# Mutating a minibinder against 50S ribosomal protein L7ae

The target is 50S ribosomal protein L7ae from Eubacteriales.

Target sequence: MNDEKRIYSFIGLAAKANKVISGGELCEKALRGTNVQLVIIAQDAAENTVNNFNDICHKKSVTPIRFGNKEELGNIIGKAGSRSVLCITCKSFASRLQEMIAVQ

Starting binder: SNFTEDMIEFLLDELRGAIDRAEAAGDHDGMRDLFEMLRIMANVVRRYAEDPDEVRALRERLEKLMSQ

Backbone model:
Amino acid sequence: MNDEKRIYSFIGLAAKANKVISGGELCEKALRGTNVQLVIIAQDAAENTVNNFNDICHKKSVTPIRFGNKEELGNIIGKAGSRSVLCITCKSFASRLQEMIAVQ
Amino acid sequence: SNFTEDMIEFLLDELRGAIDRAEAAGDHDGMRDLFEMLRIMANVVRRYAEDPDEVRALRERLEKLMSQ
């Protein structure tokens, strides 16, 4: 199983554990009040979405990372439709995901 | 379920590593989150929900660590 598929699998497990918030509106809300540990932005997210979340993450001192595509992110977390942005709310998941994505 | 047997095997390996790191750091909140993940993983492995040997061993290890 390749590294990309491994990362998707780990995101899927985090979603099953209720440690993933998805979607632009909900992720913005989470960043204002919830303890967000990692933000994942799909590599094919629209430019305005990328710019918006880079700005929010900078203001909140949360590191955003670019990974995957919005269709597959939606699929692996069990949502209908695509998801351009995910928030990981668990430190253990976030730390491991950052490590796995960084070595790509 | 979106998980294959290869994905389950990989995820169990990752969970074991995460337990090792949480133990070393004394991260009891992280251990609690990992316990929930193992519970979900066992449910995803339908044929062995109660008794996948590796899932049972990891669950027992977490239970011991959390009781200390």
């Amino acid at each position: 199983m390749n590294d990309e598929k491994r990362i998707y699998s780990f995101i899927g497990l985090a979603a099953k554990a209720n440690k993933v918030i998805s979607g632009g509106e909900l992720c913005e809300k989470a960043l204002r009040g919830t303890n967000v540990q990692l933000v994942i932005i799909a590599q094919d997210a629209a430019e305005n979405t990328v710019n918006n979340f880079n700005d929010i993450c900078h203001k909140k001192s949360v590191t955003p990372i670019r990974f995957g595509n919005k269709e597959e992110l939606g699929n692996i977390i069990g949502k209908a439709g695509s998801r351009s942005v995910l928030c990981i709310t668990c430190k253990s998941f976030a730390s491991r995901l950052q490590e796995m994505i960084a070595v790509q | 379920s979106n998980f294959t047997e290869d994905m389950i095997e990989f995820l169990l390996d990752e969970l074991r590593g995460a337990i090792d790191r949480a133990e070393a750091a004394g991260d009891h909140d992280g251990m609690r989150d990992l316990f929930e993940m193992l519970r979900i993983m066992a449910n995803v492995v339908r044929r062995y929900a109660e008794d996948p040997d590796e899932v049972r061993a990891l669950r027992e290890r977490l239970e011991k660590l959390m009781s200390q």

All structures here are predicted, and effects on binding are computed from them rather than measured.

## Step 1: R21A

R21A, in the binder's first helix, is predicted to be tolerated, and the starting design remains the baseline. Arg21 sits near the like charge of target Arg96, while alanine makes no stable contact. Any relief may be offset elsewhere, since the binder shifts and exchanges one salt bridge for another.

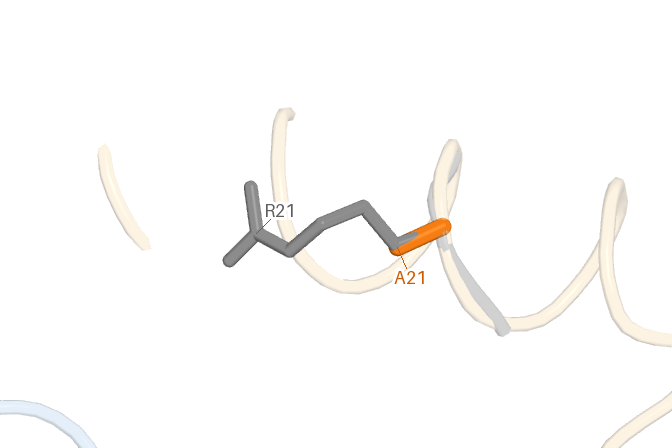
R21A, with the old side chain gray and the new one orange; target residues, otherwise blue, are too distant to appear. Each close-up shows one of several predicted models, with close polar atoms joined by dashes; the text follows the consensus of the predictions, so the two can differ.

## Step 2: N2Y

The modelled interface improves with N2Y, in the binder's N-terminal loop, and this becomes the baseline. Asn2 has no consistent partner, whereas tyrosine lies against target Tyr8 and Ile76 and hydrogen-bonds to target Glu72. A ring tipped with a hydroxyl seems well suited to this hydrophobic patch with an acidic edge.

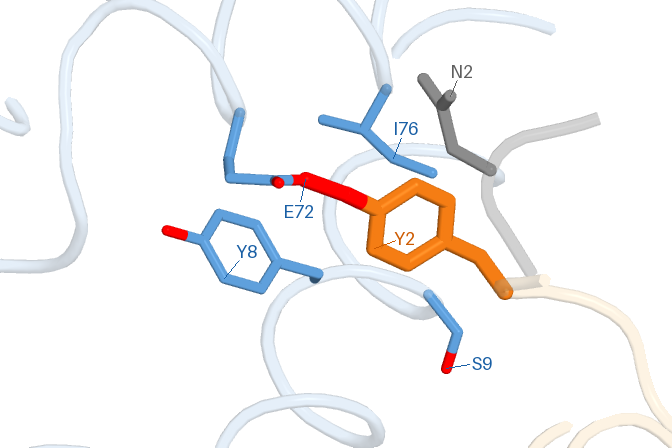
N2Y beside target Tyr8, Ser9, Glu72 and Ile76.

## Step 3: F3Y/E14N

Combining F3Y in the loop with E14N in helix 1 is predicted to be damaging, so neither is kept. Tyr3 retains the phenylalanine's contact with target Lys16 and hydrogen-bonds to the target backbone at Gly12 and Leu13. Asn14 trades a salt bridge to target Arg96 for a hydrogen bond and leaves target Phe10. The lost charge is a plausible cause, but either mutation could be responsible.

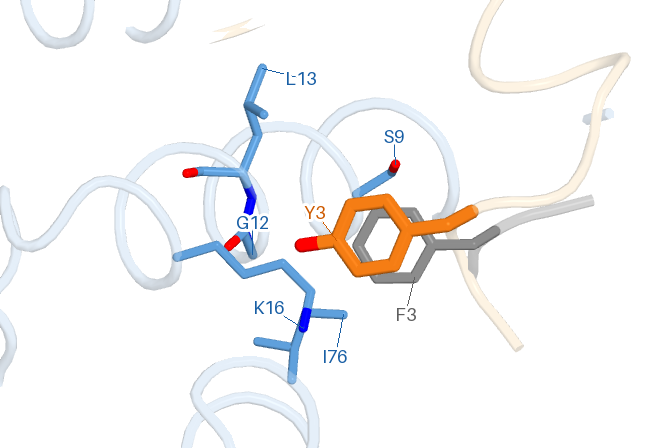
F3Y with target Gly12, Leu13 and Lys16.

## Step 4: L11T

With L11T in helix 1, the modelled interface deteriorates, and leucine stays. Leu11 spans target Ser9, Phe10 and Leu13, but threonine reaches only the phenylalanine, and the binder shifts. The shorter, β-branched side chain probably fills this space poorly.

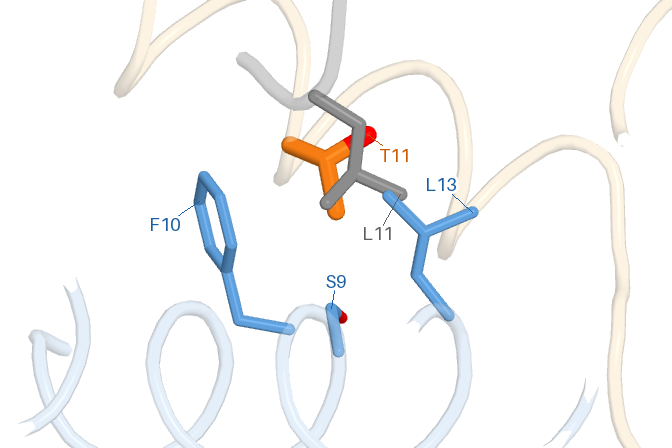
L11T against target Ser9, Phe10 and Leu13.

## Step 5: I40D

I40D, in helix 2, is predicted to be severely damaging and is dropped. Ile40 rests on target Leu13, Lys16 and Ala17; with aspartate, the binder cannot be placed reliably. Despite the nearby lysine, burying a carboxylate against this largely nonpolar surface is probably too costly.

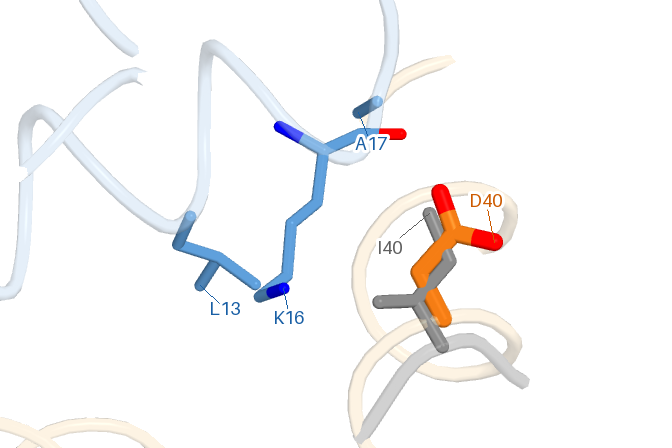
I40D near target Leu13, Lys16 and Ala17.

## Step 6: E14D

The modelled interface deteriorates with E14D, so glutamate remains. Both acids touch target Phe10 and form a salt bridge with target Arg96. With aspartate, however, the binder moves and its Asp33 loses a salt bridge to target Lys19, suggesting that the shorter acid holds its partner at a cost elsewhere.

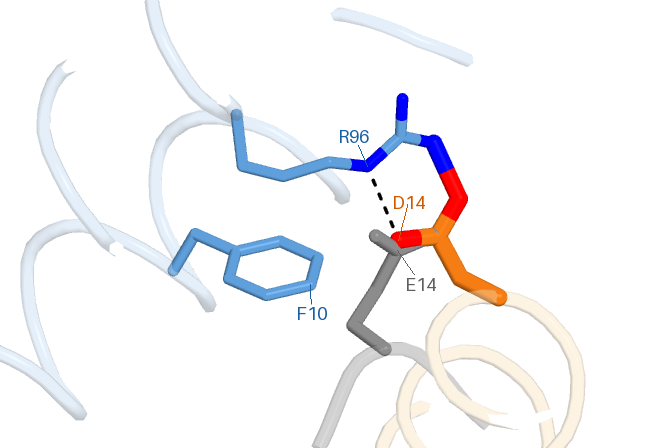
E14D beside target Phe10 and Arg96.

## Step 7: F10E

F10E, in helix 1, is predicted to be highly damaging and is discarded. The binder's Phe10 lies against target Arg6 and Met100, and glutamate leaves no dependable binding geometry. An acid could in principle pair with the arginine, but the ring's broad nonpolar face appears to matter more.

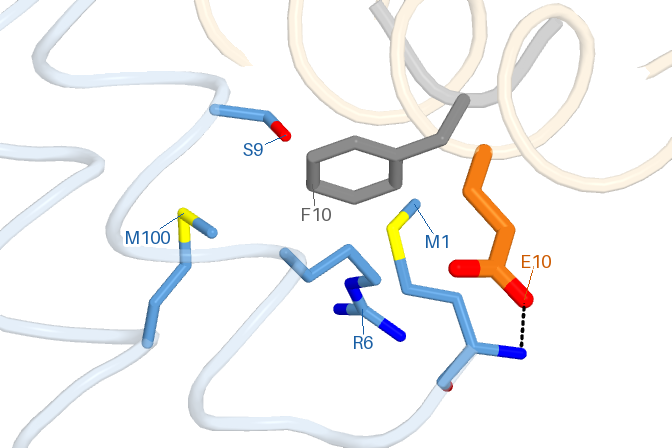
F10E with target Met1, Arg6, Ser9 and Met100.

## Step 8: D33E

Lengthening an acid in helix 2 with D33E is predicted to be tolerated, and the baseline is unchanged. Asp33 forms a salt bridge with target Lys19, whereas Glu33 touches target Cys90 instead. That bridge therefore looks replaceable.

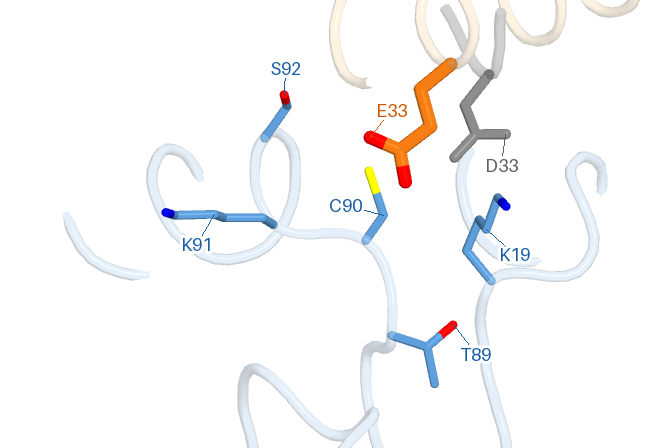
D33E near target Lys19, Cys90 and Ser92.

## Step 9: M7A

M7A, in helix 1, is predicted to be advantageous and joins the baseline. Met7 lies across target Lys5, Arg6 and Ser9, while alanine only grazes the serine. The contacts do not explain the gain, though a long, flexible hydrophobe may be a poor match for these polar neighbours.

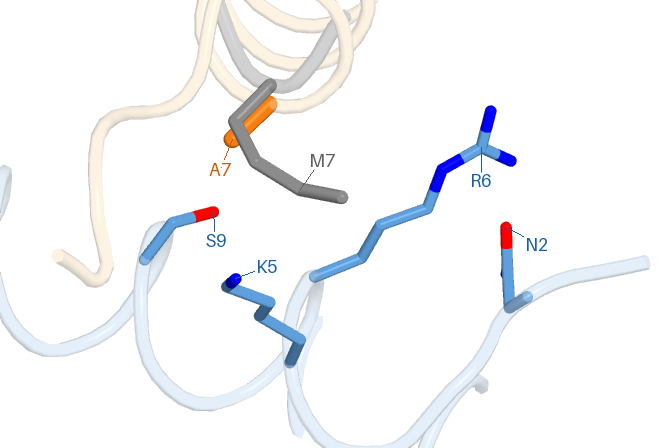
M7A facing target Lys5, Arg6 and Ser9.

## Step 10: L11N

The modelled interface deteriorates sharply with L11N, which is not retained. Asparagine keeps leucine's neighbours and adds hydrogen bonds to the backbone of target Ser9 and Phe10. But binder Leu15 loses target Leu13 and Phe93, and binder Phe10 loses target Met100. Here the new bonds apparently cannot repay the disturbed packing.

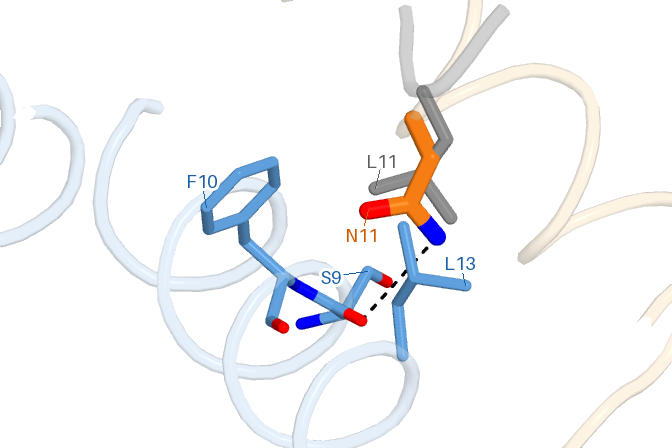
L11N against target Ser9, Phe10 and Leu13.

## Step 11: V44L

With V44L in helix 2, the modelled interface improves, giving a new baseline. Valine contacts target Lys16 and leucine only brushes it, so the contacts offer no explanation. Leucine's greater helix propensity may contribute.

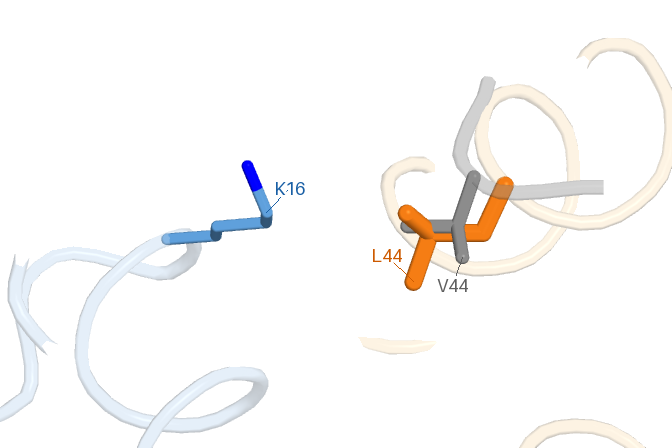
V44L beside target Lys16.

## Step 12: E14D

On the baseline now carrying Ala7 and Leu44, E14D is predicted to be severely damaging and is rejected. Aspartate keeps the salt bridge to target Arg96 but loses glutamate's packing against it. The binder shifts again, separating its Leu11 from target Ser9 and its Ile40 from target Leu13, perhaps to accommodate the shorter reach.

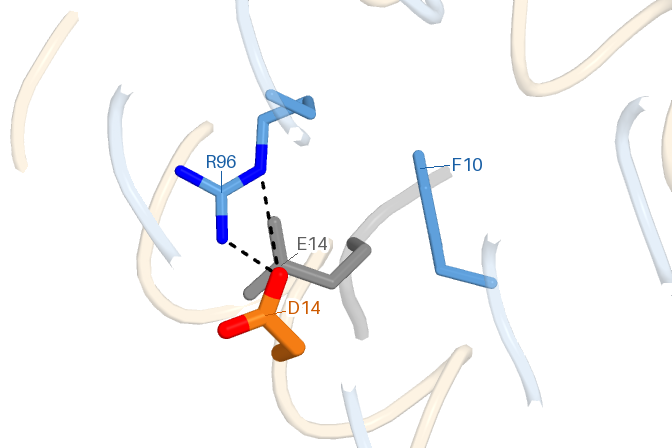
E14D with target Phe10 and Arg96.

## Step 13: A18L/M37A

A18L in helix 1 and M37A in helix 2 are together predicted to be advantageous, and both enter the baseline. Ala18 has no lasting contact, but leucine reaches target Phe10 and Arg96. Met37 touches target Leu13, Ala17, Cys90 and Phe93, of which alanine keeps only Leu13. Binder Arg21 also gains a salt bridge to target Glu99. Moving bulk between the helices may give a better fit, though neither mutation can be credited alone.

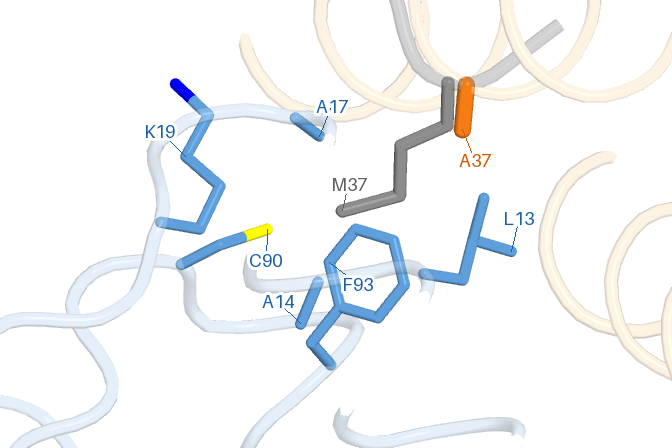
M37A among target Leu13, Ala17, Cys90 and Phe93.

## Step 14: E14D

With Leu18 now a helical turn away, E14D is predicted to be damaging, and the baseline stands. The salt bridge to target Arg96 persists, while the side chain's packing moves from target Phe10 to that arginine. Glutamate's extra methylene may help it serve both partners here.

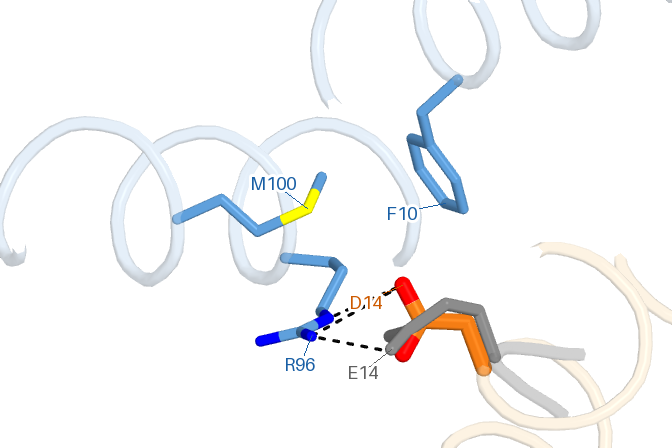
E14D near target Phe10, Arg96 and Met100.

## Step 15: R21K/L34Y

The modelled interface deteriorates when R21K in helix 1 accompanies L34Y in helix 2, so both are dropped. Lysine escapes the like charge of target Arg96 but forfeits arginine's salt bridge to target Glu99. Tyrosine keeps leucine's contact with target Ser92 and adds a hydrogen bond to it. The lost bridge may outweigh that bond, but the two effects are not separated.

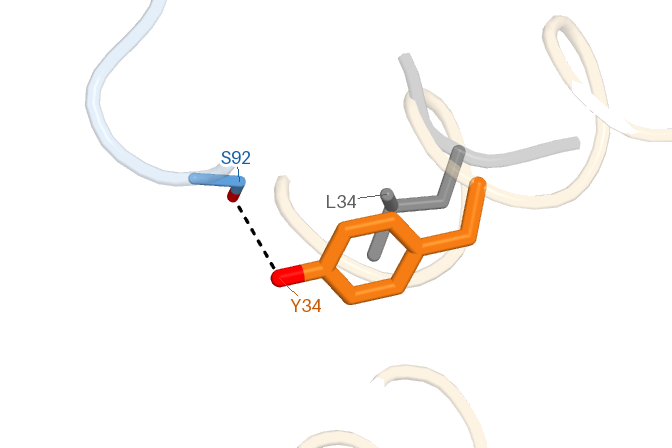
L34Y beside target Ser92.

## Step 16: L11N

On the baseline that now includes Leu18, Ala37 and Leu44, L11N is predicted to be tolerated, though it is not adopted. Leucine here touches target Ser9 and Phe10; asparagine hydrogen-bonds to the serine and contacts target Phe10 and Leu13. Binder Leu15 loses no packing this time, which may explain the difference from step 10.

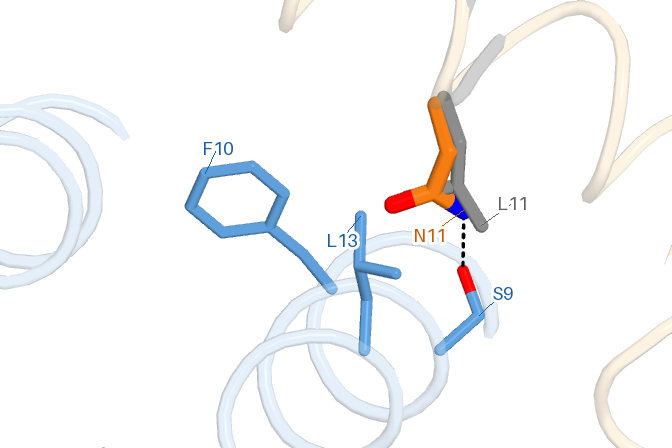
L11N with target Ser9, Phe10 and Leu13.

## Step 17: L11A

L11A makes the modelled interface deteriorate markedly, and leucine is kept. Alanine loses target Ser9 and only skims target Phe10 and Leu13, while binder Leu18 also comes away from that phenylalanine. Since asparagine is tolerated on this same baseline, size and shape may count for more here than hydrophobicity alone.

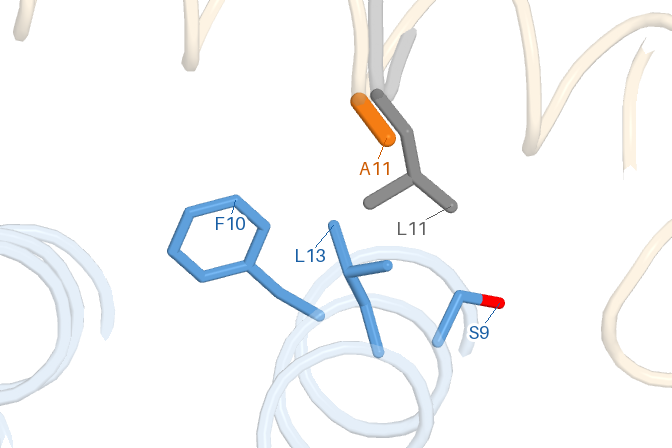
L11A facing target Ser9, Phe10 and Leu13.

## Step 18: D6E/E14D

Exchanging two acids in helix 1, D6E/E14D, is predicted to be tolerated, leaving the baseline as it is. Glu6 gives up aspartate's salt bridge to target Arg6 and hydrogen-bonds to the backbone of target Met1. Asp14 pairs with both target Arg6 and Arg96 and retains target Phe10. E14D alone is damaging on this baseline, so D6E appears to compensate, perhaps by freeing target Arg6.

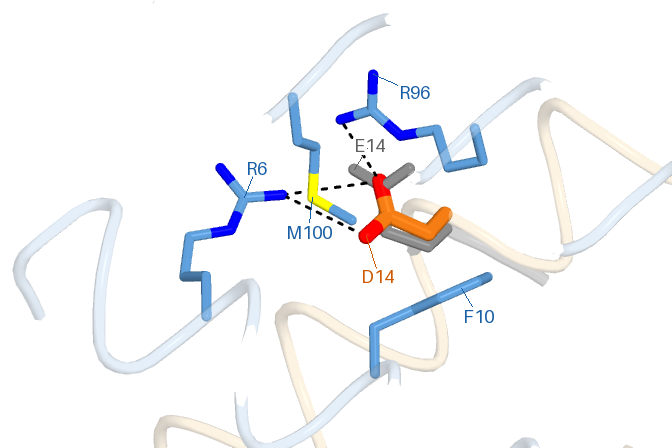
E14D among target Arg6, Phe10, Arg96 and Met100.

## Step 19: F3M/L11F

F3M in the loop with L11F in helix 1 is predicted to be strongly damaging, and neither is carried forward. Phe3 nestles among target Ser9, Gly12, Lys16 and Ile76; methionine holds none of them consistently, and binder Tyr2 loses target Tyr8. Phe11 keeps leucine's partners and adds target Leu13, which binder Leu15 and Ile40 both lose. A loosened loop, crowding by the new ring, or both could be responsible.

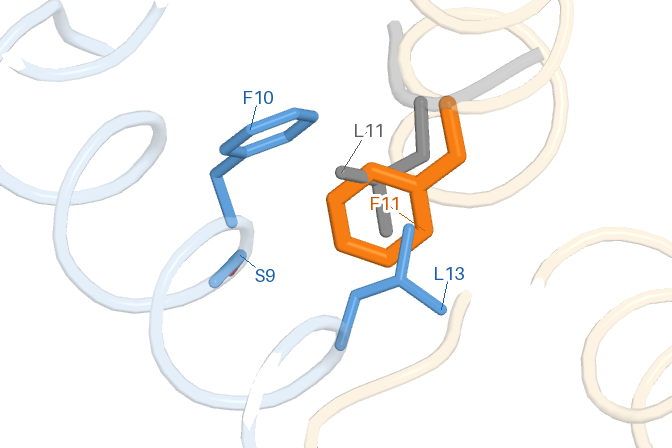
L11F against target Ser9, Phe10 and Leu13.

## The final design: N2Y/M7A/A18L/M37A/V44L

The best design is the baseline from step 13. Its interface is confidently predicted and, in the model, greatly improved over the start.

Final binder: SYFTEDAIEFLLDELRGLIDRAEAAGDHDGMRDLFEALRIMANLVRRYAEDPDEVRALRERLEKLMSQ

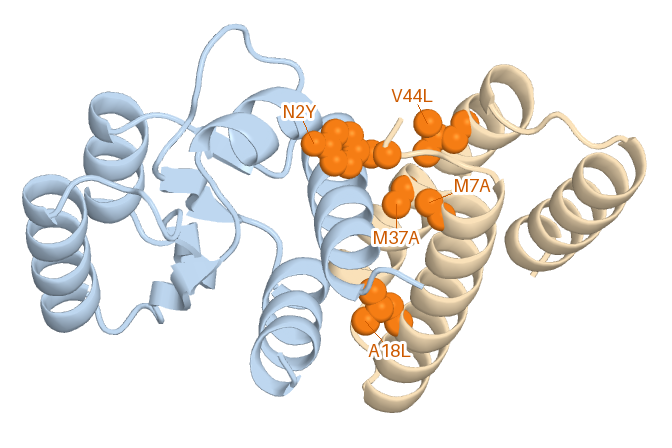
The final complex, with the target pale blue, the binder pale orange and the mutated side chains as orange spheres.

## What this target wants from a binder

The predictions favor aromatic residues in the binder's N-terminal loop: Tyr2 against target Tyr8, Glu72 and Ile76, and probably Phe3 over target Gly12 and Lys16. In helix 1 they favor a ring at position 10 against target Arg6, and a leucine-sized side chain at 11 against target Ser9 and Phe10. Binder Leu18 also covers target Phe10, while binder Leu15, Ala37, Ile40 and Met41 surround target Leu13 with nonpolar surface. Alanine at 7 and leucine at 44 are preferred for reasons the contacts leave open.

Among the charges, the models favor binder Glu14 paired with target Arg96, with aspartate matching it only alongside D6E. Binder Arg21 may help once it reaches target Glu99, whereas the bridge from binder Asp33 to target Lys19 looks optional.

The predictions argue against acids at binder positions 10 and 40, alanine or threonine at 11, and shortening Glu14 on its own. They also give little reward for added hydrogen bonds when hydrophobic packing or a salt bridge is lost along the way.